Q: The target is the BTB domain of human Calicin: SFVLQNLNRQRKRKEYWDMALSVDNHVFFAHRNVLAAVSPLVRSLISSNDMKTADELFITIDTSYLSPVTVDQLLDYFYSGKVVISEQNVEELLRGAQYFNTPRLRVHCNDFL

The starting antibody Fv is: VH: QVQLQESGPGLVKPSETLSLTCTVSGFTPIYVLDHWVRQAPGKGLEWLGVIFPSGGTRYNTPFTSRLTISVDTSKNQFSLKLSSVTAADTAVYYCARSDQLGETHWGQGTLVTVSS VL: EIVLTQSPDFQSVTPKEKVTITCRASQSIYKLLHWYQQKPDQSPKLLIKHAYTLMSGIPSRFSGSGSGTDFTLTINSLEAEDAATYYCQQYLSYPLTFGQGTKLEIK

Modelled complex:
């Protein structure tokens, strides 16, 4: 719990990052150990491309697919396991869960619907 | 071994629409970004735009009113349309495909001349 | 829009010399910069991604360095086949932009 809280604080302070998500000229810095633990997509990208630990992972996302607001919510979810689902965001959160292959979030979104 | 090949007319009359197609073959990742870039004779590279897997597009500012990029996933093709062309649009046009990690493959380029 | 300024625009170089090409960004682009090589009548070829990462098949005499706003492409011992135009490209923000190019010729 303290570790997860501190990791999310480090993410938001842009500390020790080794990956980034770019959405509509917004850059979200993150830690690939965290995202690889929760996202089989991220884990696969790291493994299949012979990435050295010093290399940075950069992922570009189309804003018409996921908005910057939704990417920020997804990152909070990846670090905390918590997300507020609403009529306004559930469809886009579901697209994010499918994109990152996060089945627990997909179930939460489907239960809301 | 991704391979890209541009095709289309090499000569276009002023005020008409320049239309090119890029055909992609070989293995490709699921999430790719498809770009068009051009190079006027003796000049540098100019990024024109990109199309994302969602169908969303981003165009370079001078081209927002004239440029359309589209994709035909069933044929593994993406296309460029540039309307109302002038002699300033004479260039070698390249298609390119990048993955989520920045690795980019380029076509060989095709010269399009805008002339009466 | 992020402007990339390369230096020099042109350089005539003796084989086996060390060559340094710089690229300056108008704002921080972190490490989100590619280096391309383009020979006459050919498409651009990606040499280095992420400012530092040498692409497969590129000779080890090529290297990249820098972060933030100042980046360098180095050719440690120039070969005749390295005569080309070199471009930096940022991919932090749209529109994606290239530097104006650096042309290397062999003396």
């Amino acid at each position: 719990s303290f570790v997860l809280q501190n990791l999310n604080r480090q993410r938001k302070r842009k500390e020790y990052w080794d990956m980034a998500l770019s959405v509509d000229n917004h850059v979200f810095f993150a830690h690939r150990n965290v995202l690889a633990a929760v996202s089989p997509l991220v884990r696969s990208l790291i493994s299949s491309n012979d990435m050295k630990t010093a290399d940075e992972l950069f992922i570009t996302i189309d804003t018409s697919y996921l908005s910057p607001v939704t990417v920020d919510q997804l990152l909070d979810y990846f670090y905390s396991g918590k997300v507020v689902i609403s009529e306004q965001n559930v469809e886009e959160l579901l697209r994010g869960a499918q994109y990152f292959n996060t089945p627990r979030l997909r179930v939460h979104c489907n239960d809301f619907l | 071994q991704v391979q890209l090949q541009e095709s289309g007319p090499g000569l276009v009359k002023p005020s008409e629409t320049l239309s090119l197609t890029c055909t992609v073959s070989g293995f490709t990742p699921i999430y790719v970004l498809d770009h068009w870039v051009r190079q006027a004779p003796g000049k540098g590279l100019e990024w024109l735009g990109v199309i994302f897997p969602s169908g969303g597009t981003r165009y370079n500012t001078p081209f927002t009113s004239r440029l359309t990029i589209s994709v035909d996933t069933s044929k593994n093709q993406f296309s460029l349309k540039l309307s109302s062309v002038t002699a300033a649009d004479t260039a070698v046009y390249y298609c390119a495909r990048s993955d989520q990690l920045g690795e980019t493959h380029w076509g060989q380029g095709t010269l399009v001349t805008v002339s009466s | 829009e992020i402007v990339l300024t390369q230096s020099p625009d042109f350089q005539s170089v003796t084989p086996k010399e060390k060559v340094t090409i710089t690229c300056r960004a108008s704002q921080s682009i972190y490490k989100l910069l590619h280096w391309y090589q383009q020979k006459p009548d050919q498409s651009p070829k990606l040499l280095i991604k992420h400012a530092y990462t040498l692409m497969s098949g590129i000779p080890s005499r090529f290297s990249g360095s820098g972060s933030g706003t100042d980046f360098t492409l180095t050719i440690n011992s120039l070969e005749a086949e390295d005569a080309a135009t070199y471009y930096c490209q940022q991919y932090l923000s749209y529109p994606l932009t290239f530097g104006q190019g650096t042309k290397l010729e062999i003396k």

A: All the structures and binding outcomes discussed here are computed predictions, not measurements.

Q: With each chain numbered sequentially, H: and L: marking the binder's heavy and light chains, and target residues unprefixed, what does K to F at position L:31 do?

A: This CDR-L1 lysine rests against E56. The variant is less likely to bind, by the model, so the start remains the baseline. No reliable pose emerges, which makes the loss of a positive charge beside an acid only a plausible explanation.

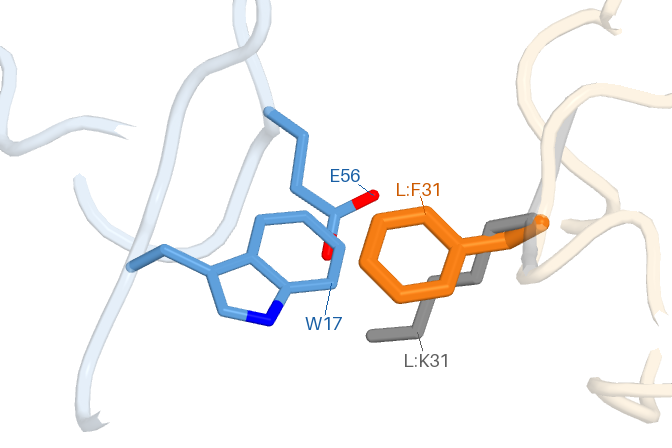
K to F at position L:31, overlaid on the earlier pose near W17 and E56, with the old side chain gray, the new one orange and target residues blue. Throughout, dashed lines are the polar contacts of just the one model drawn; the text goes by what most predictions agree on, which may be fewer bonds.

Q: What about E to K at position H:103?

A: The glutamate, in CDR-H3, has no stable contact with the target. Lysine is far superior by the score and enters the baseline. It only grazes D50, but the binder repositions: H:I30 meets S44 and L45, H:Y31 moves from Y99 to I59, and H:S54 leaves S64 and Y65. Reversing the charge may relieve repulsion near D50.

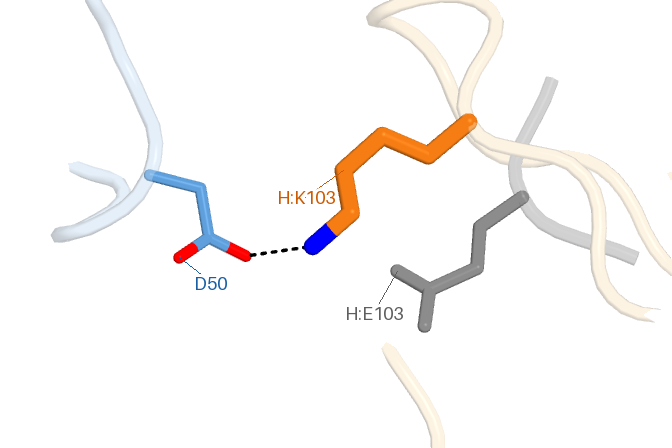
E to K at position H:103, with target D50.

Q: How does L to V at position L:32 fare?

A: This CDR-L1 leucine lies against F58. Valine is inferior by the score, so leucine stays. The F58 contact survives in a shifted pose, where H:I30 loses S44 and L45 and H:Y31 returns to Y99. The shorter side chain probably fits the aromatic ring less well.

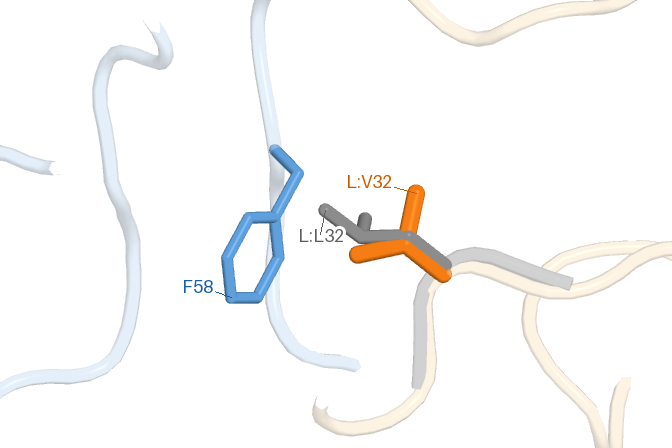
L to V at position L:32 beside F58, with the old binder overlaid on the new pose.

Q: And T to K at position L:53?

A: The threonine, in CDR-L2, just brushes D55. By the model, this variant is far less likely to bind, and it is dropped. Lysine forms salt bridges with D55 and E56 and a hydrogen bond to the A54 backbone, but L:K31 loses its own bridge to E56 and its contact with W17. The new charge may compete with a better-placed one.

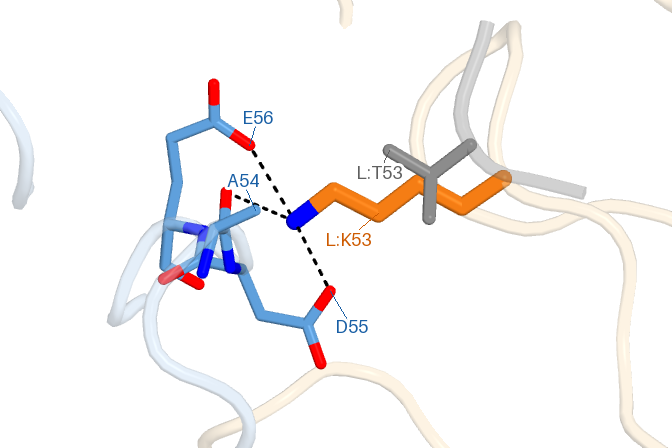
T to K at position L:53, with target A54, D55 and E56.

Q: What happens with I to Y at position H:30?

A: In the baseline, this CDR-H1 isoleucine sits against S44 and L45. The edit is far inferior by the score and is not kept. Tyrosine finds no lasting partner, and as the pose moves, both H:Y31 and H:F52 lose their hold on T60. The ring may be too bulky for the space isoleucine occupies.

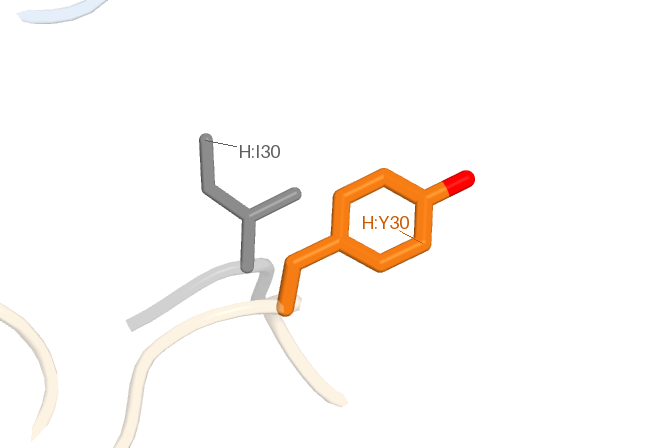
I to Y at position H:30, with the old binder overlaid on the new pose and no target residue close enough to draw.

Q: What comes of F to L at position H:52?

A: The CDR-H2 phenylalanine touches T60 and D62. The variant is about as likely to bind, by the model, and the baseline stands. Leucine retains only D62, while a change of pose brings H:Y31 to I61, D62 and Y65, perhaps offsetting the loss.

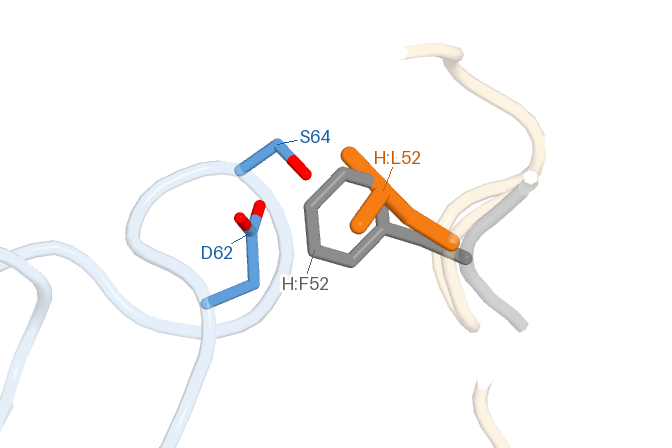
F to L at position H:52 near D62 and S64, with the old binder overlaid on the new pose.

Q: Suppose a step combines Q to L at position H:100 with Y to V at position L:30?

A: H:Q100, in CDR-H3, contacts L45 and L57 and hydrogen-bonds to the backbones of L45 and F58. L:Y30, in CDR-L1, lies against F29 and hydrogen-bonds to K14. The pair is roughly level with the baseline by the score, and neither edit is kept. In a shifted pose, leucine touches L45 and pairs its backbone with that of T60, while valine meets F29 and F58. Both seem to suit these nonpolar surfaces, though one edit could mask the other.

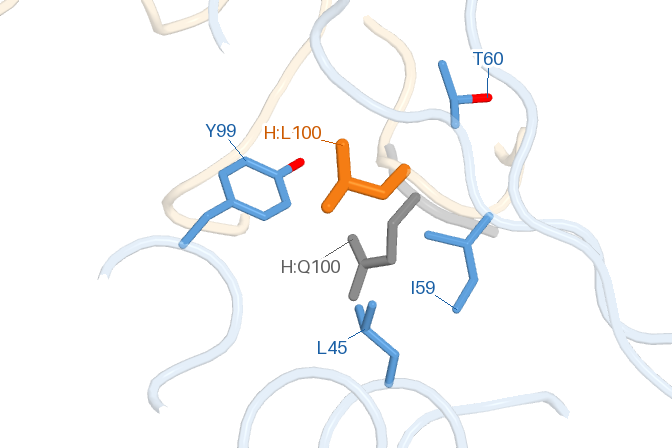
Q to L at position H:100 among L45, I59, T60 and Y99, with the old binder overlaid on the new pose.

Q: How about P to S at position H:53 together with Y to K at position L:52?

A: Neither the CDR-H2 proline nor the CDR-L2 tyrosine holds a steady contact. This variant is more likely to bind, by the model, and both edits join the baseline. Serine skims D62, and lysine has no consistent partner. The binder resettles with H:Y31 on L41 and Y99 and H:L33 on T60, while H:I30 comes away. A more flexible loop or added positive charge might help, but this step cannot separate them.

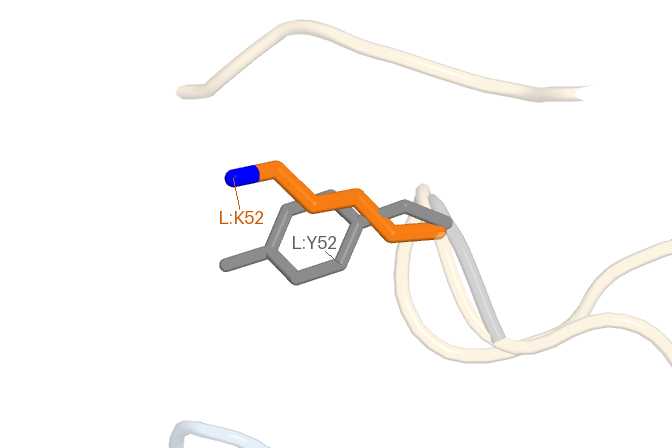
Y to K at position L:52, with the old binder overlaid on the new pose and no target residue near enough to show.

Q: What follows from L to V at position L:32 plus L to T at position L:92?

A: L:L32 rests on F58, and L:L92, in CDR-L3, on N25. By the score the combination is far inferior, so both leucines remain. Valine still reaches F58, threonine makes only glancing contact with S22, D24, N25 and V27, and the backbone hydrogen bond of L:Y94 moves from D24 to N25. Reduced nonpolar bulk is a likely cause. Since valine alone hurts an earlier baseline, threonine cannot take all the blame.

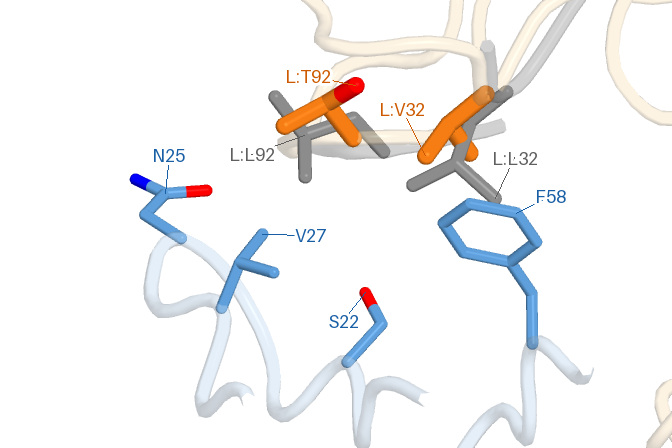
L to T at position L:92 and L to V at position L:32, with target S22, N25, V27 and F58.

Q: And I to P at position H:30 with K to R at position H:103?

A: H:I30 now has no regular partner, and H:K103 only brushes D50. The score is essentially unchanged, and the baseline stays. Proline likewise stays off the target, arginine grazes S48, and L:Y30 loses a contact with F58. Keeping the positive charge and altering only peripheral residues may explain the tie.

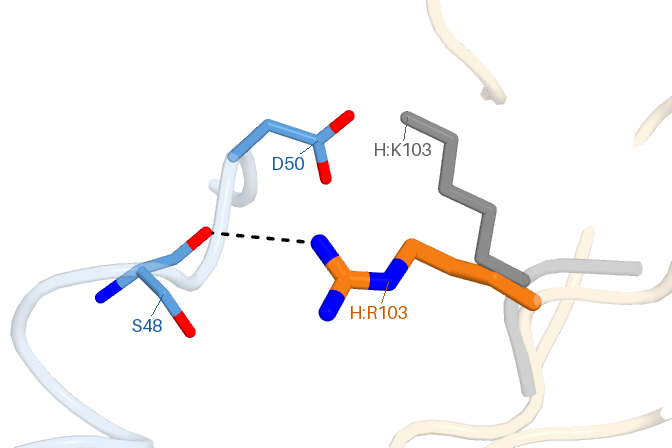
K to R at position H:103, with target S48 and D50.

Q: What is the effect of Y to L at position H:31 alongside L to I at position L:32?

A: The CDR-H1 tyrosine lies against the helical residues L41 and Y99, and the leucine against F58. The variant is far less likely to bind, by the model, and is set aside. Both replacements keep those partners, but H:F52 loses T63, H:S54 its backbone hydrogen bond to D62, and L:Y30 its contact with F58. Side-chain shape may matter beyond hydrophobicity, though neither edit is isolated.

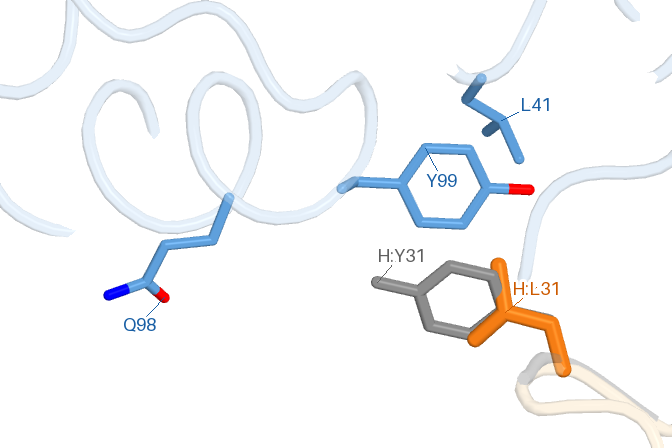
Y to L at position H:31, with target L41, Q98 and Y99.

Q: Where does Y to T at position L:91 lead?

A: This CDR-L3 tyrosine makes only faint contact with T60. Threonine is superior by the score and is carried forward. It hardly reaches S22, but H:R58 gains a salt bridge with D24 and a hydrogen bond to T63, while L:Y30 leaves F58. Removing an underused ring may let nearby loops settle. The D24 bridge is no guarantee, since it also appears in steps that fare badly.

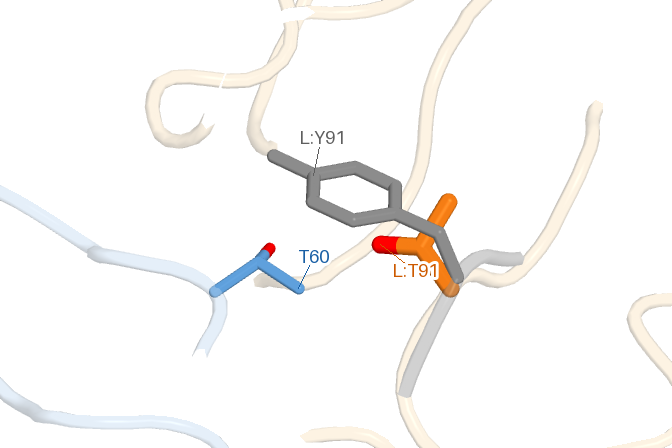
Y to T at position L:91, with target T60.

Q: What about L to Y at position L:92?

A: The leucine lies against N25, and their backbones share a hydrogen bond. By the model, binding is about equally likely, so leucine stays. Tyrosine touches N25 and V27 and hydrogen-bonds to the N25 backbone. Elsewhere L:Y94 gains T63 and H:S54 loses its backbone bond to D62. The site appears to accept a larger residue without rewarding it.

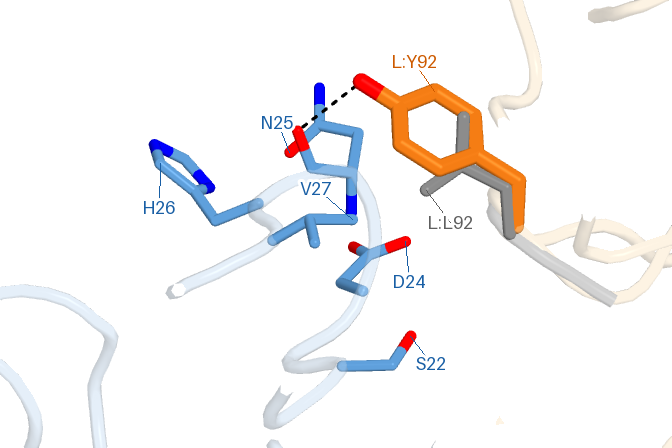
L to Y at position L:92, with target S22, D24, N25, H26 and V27.

Q: How does Y to R at position L:30 fare when paired with L to I at position L:32?

A: The tyrosine covers V27 and F29, and the leucine F58. This step is far inferior by the score, leaving the baseline as it is. The pose changes, with arginine turning to F58 and the D55 backbone and isoleucine scarcely reaching F58. H:Y31 also loses L41, and H:L33 loses T60. Poorer packing on the target's strands is a reasonable guess, but either edit could be responsible.

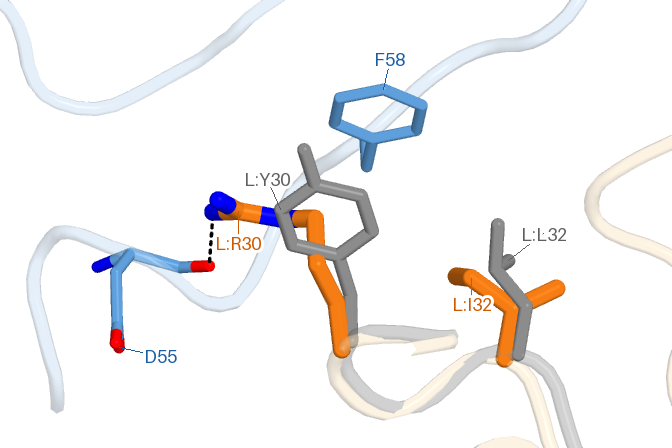
Y to R at position L:30 and L to I at position L:32 near D55 and F58, with the old binder overlaid on the new pose.

Q: And L to T at position H:33?

A: This CDR-H1 leucine sits on the strand residue T60. With threonine the design is less likely to bind, by the model, so leucine is retained. The new residue has no stable contact, and the losses spread: H:Y31 leaves L41, H:F52 leaves T63, and H:S54 gives up its backbone bond to D62. Leucine's reach probably helps seat its neighbors.

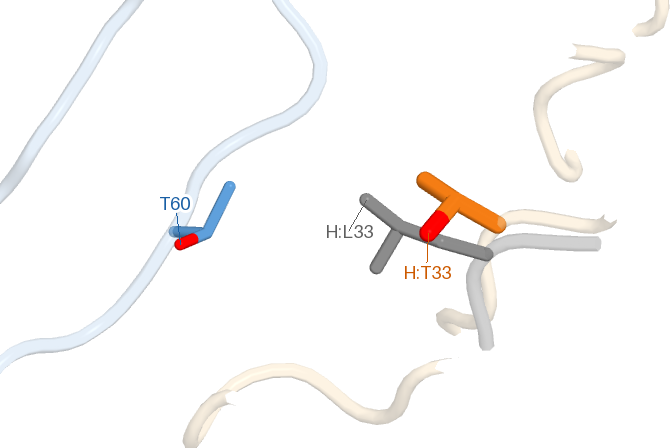
L to T at position H:33, with target T60.

Q: Which design comes out best overall?

A: It combines E to K at position H:103, P to S at position H:53, Y to K at position L:52 and Y to T at position L:91. It is far superior to the start by the score, and its interface is predicted with confidence. Its sequence is: VH: QVQLQESGPGLVKPSETLSLTCTVSGFTPIYVLDHWVRQAPGKGLEWLGVIFSSGGTRYNTPFTSRLTISVDTSKNQFSLKLSSVTAADTAVYYCARSDQLGKTHWGQGTLVTVSS VL: EIVLTQSPDFQSVTPKEKVTITCRASQSIYKLLHWYQQKPDQSPKLLIKHAKTLMSGIPSRFSGSGSGTDFTLTINSLEAEDAATYYCQQTLSYPLTFGQGTKLEIK

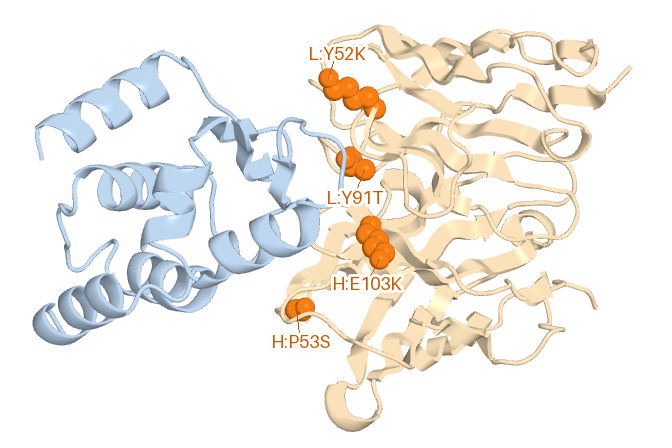
The whole final complex, with the target pale blue, the binder pale orange and side chains that differ from the start as orange spheres.

Q: What does this target want from a binder?

A: The predictions favor sizeable nonpolar or aromatic side chains on its strands and helices: L:L32 on F58, L:Y30 on V27 and F29, H:L33 on T60, H:Y31 on L41 and Y99, and H:L101 on L45 and L57. H:Q100 adds hydrogen bonds to Y99 and the T60 backbone. Against the target's loops, either leucine or the aromatic residue tried serves at H:52 and L:92.

Around this core, they favor polar and positive partners for the target's acids. H:S54 hydrogen-bonds to D62 and S64, while H:R58 pairs with D24, L:K31 with E56 and, in the best design, L:K52 with D55. A positive residue at H:103 and a small one at L:91 are preferred despite little direct contact.

The predictions argue against shortening the leucines at L:32 and H:33, placing tyrosine at H:30 or phenylalanine at L:31, and adding a lysine at L:53, where new salt bridges come at the expense of an existing one.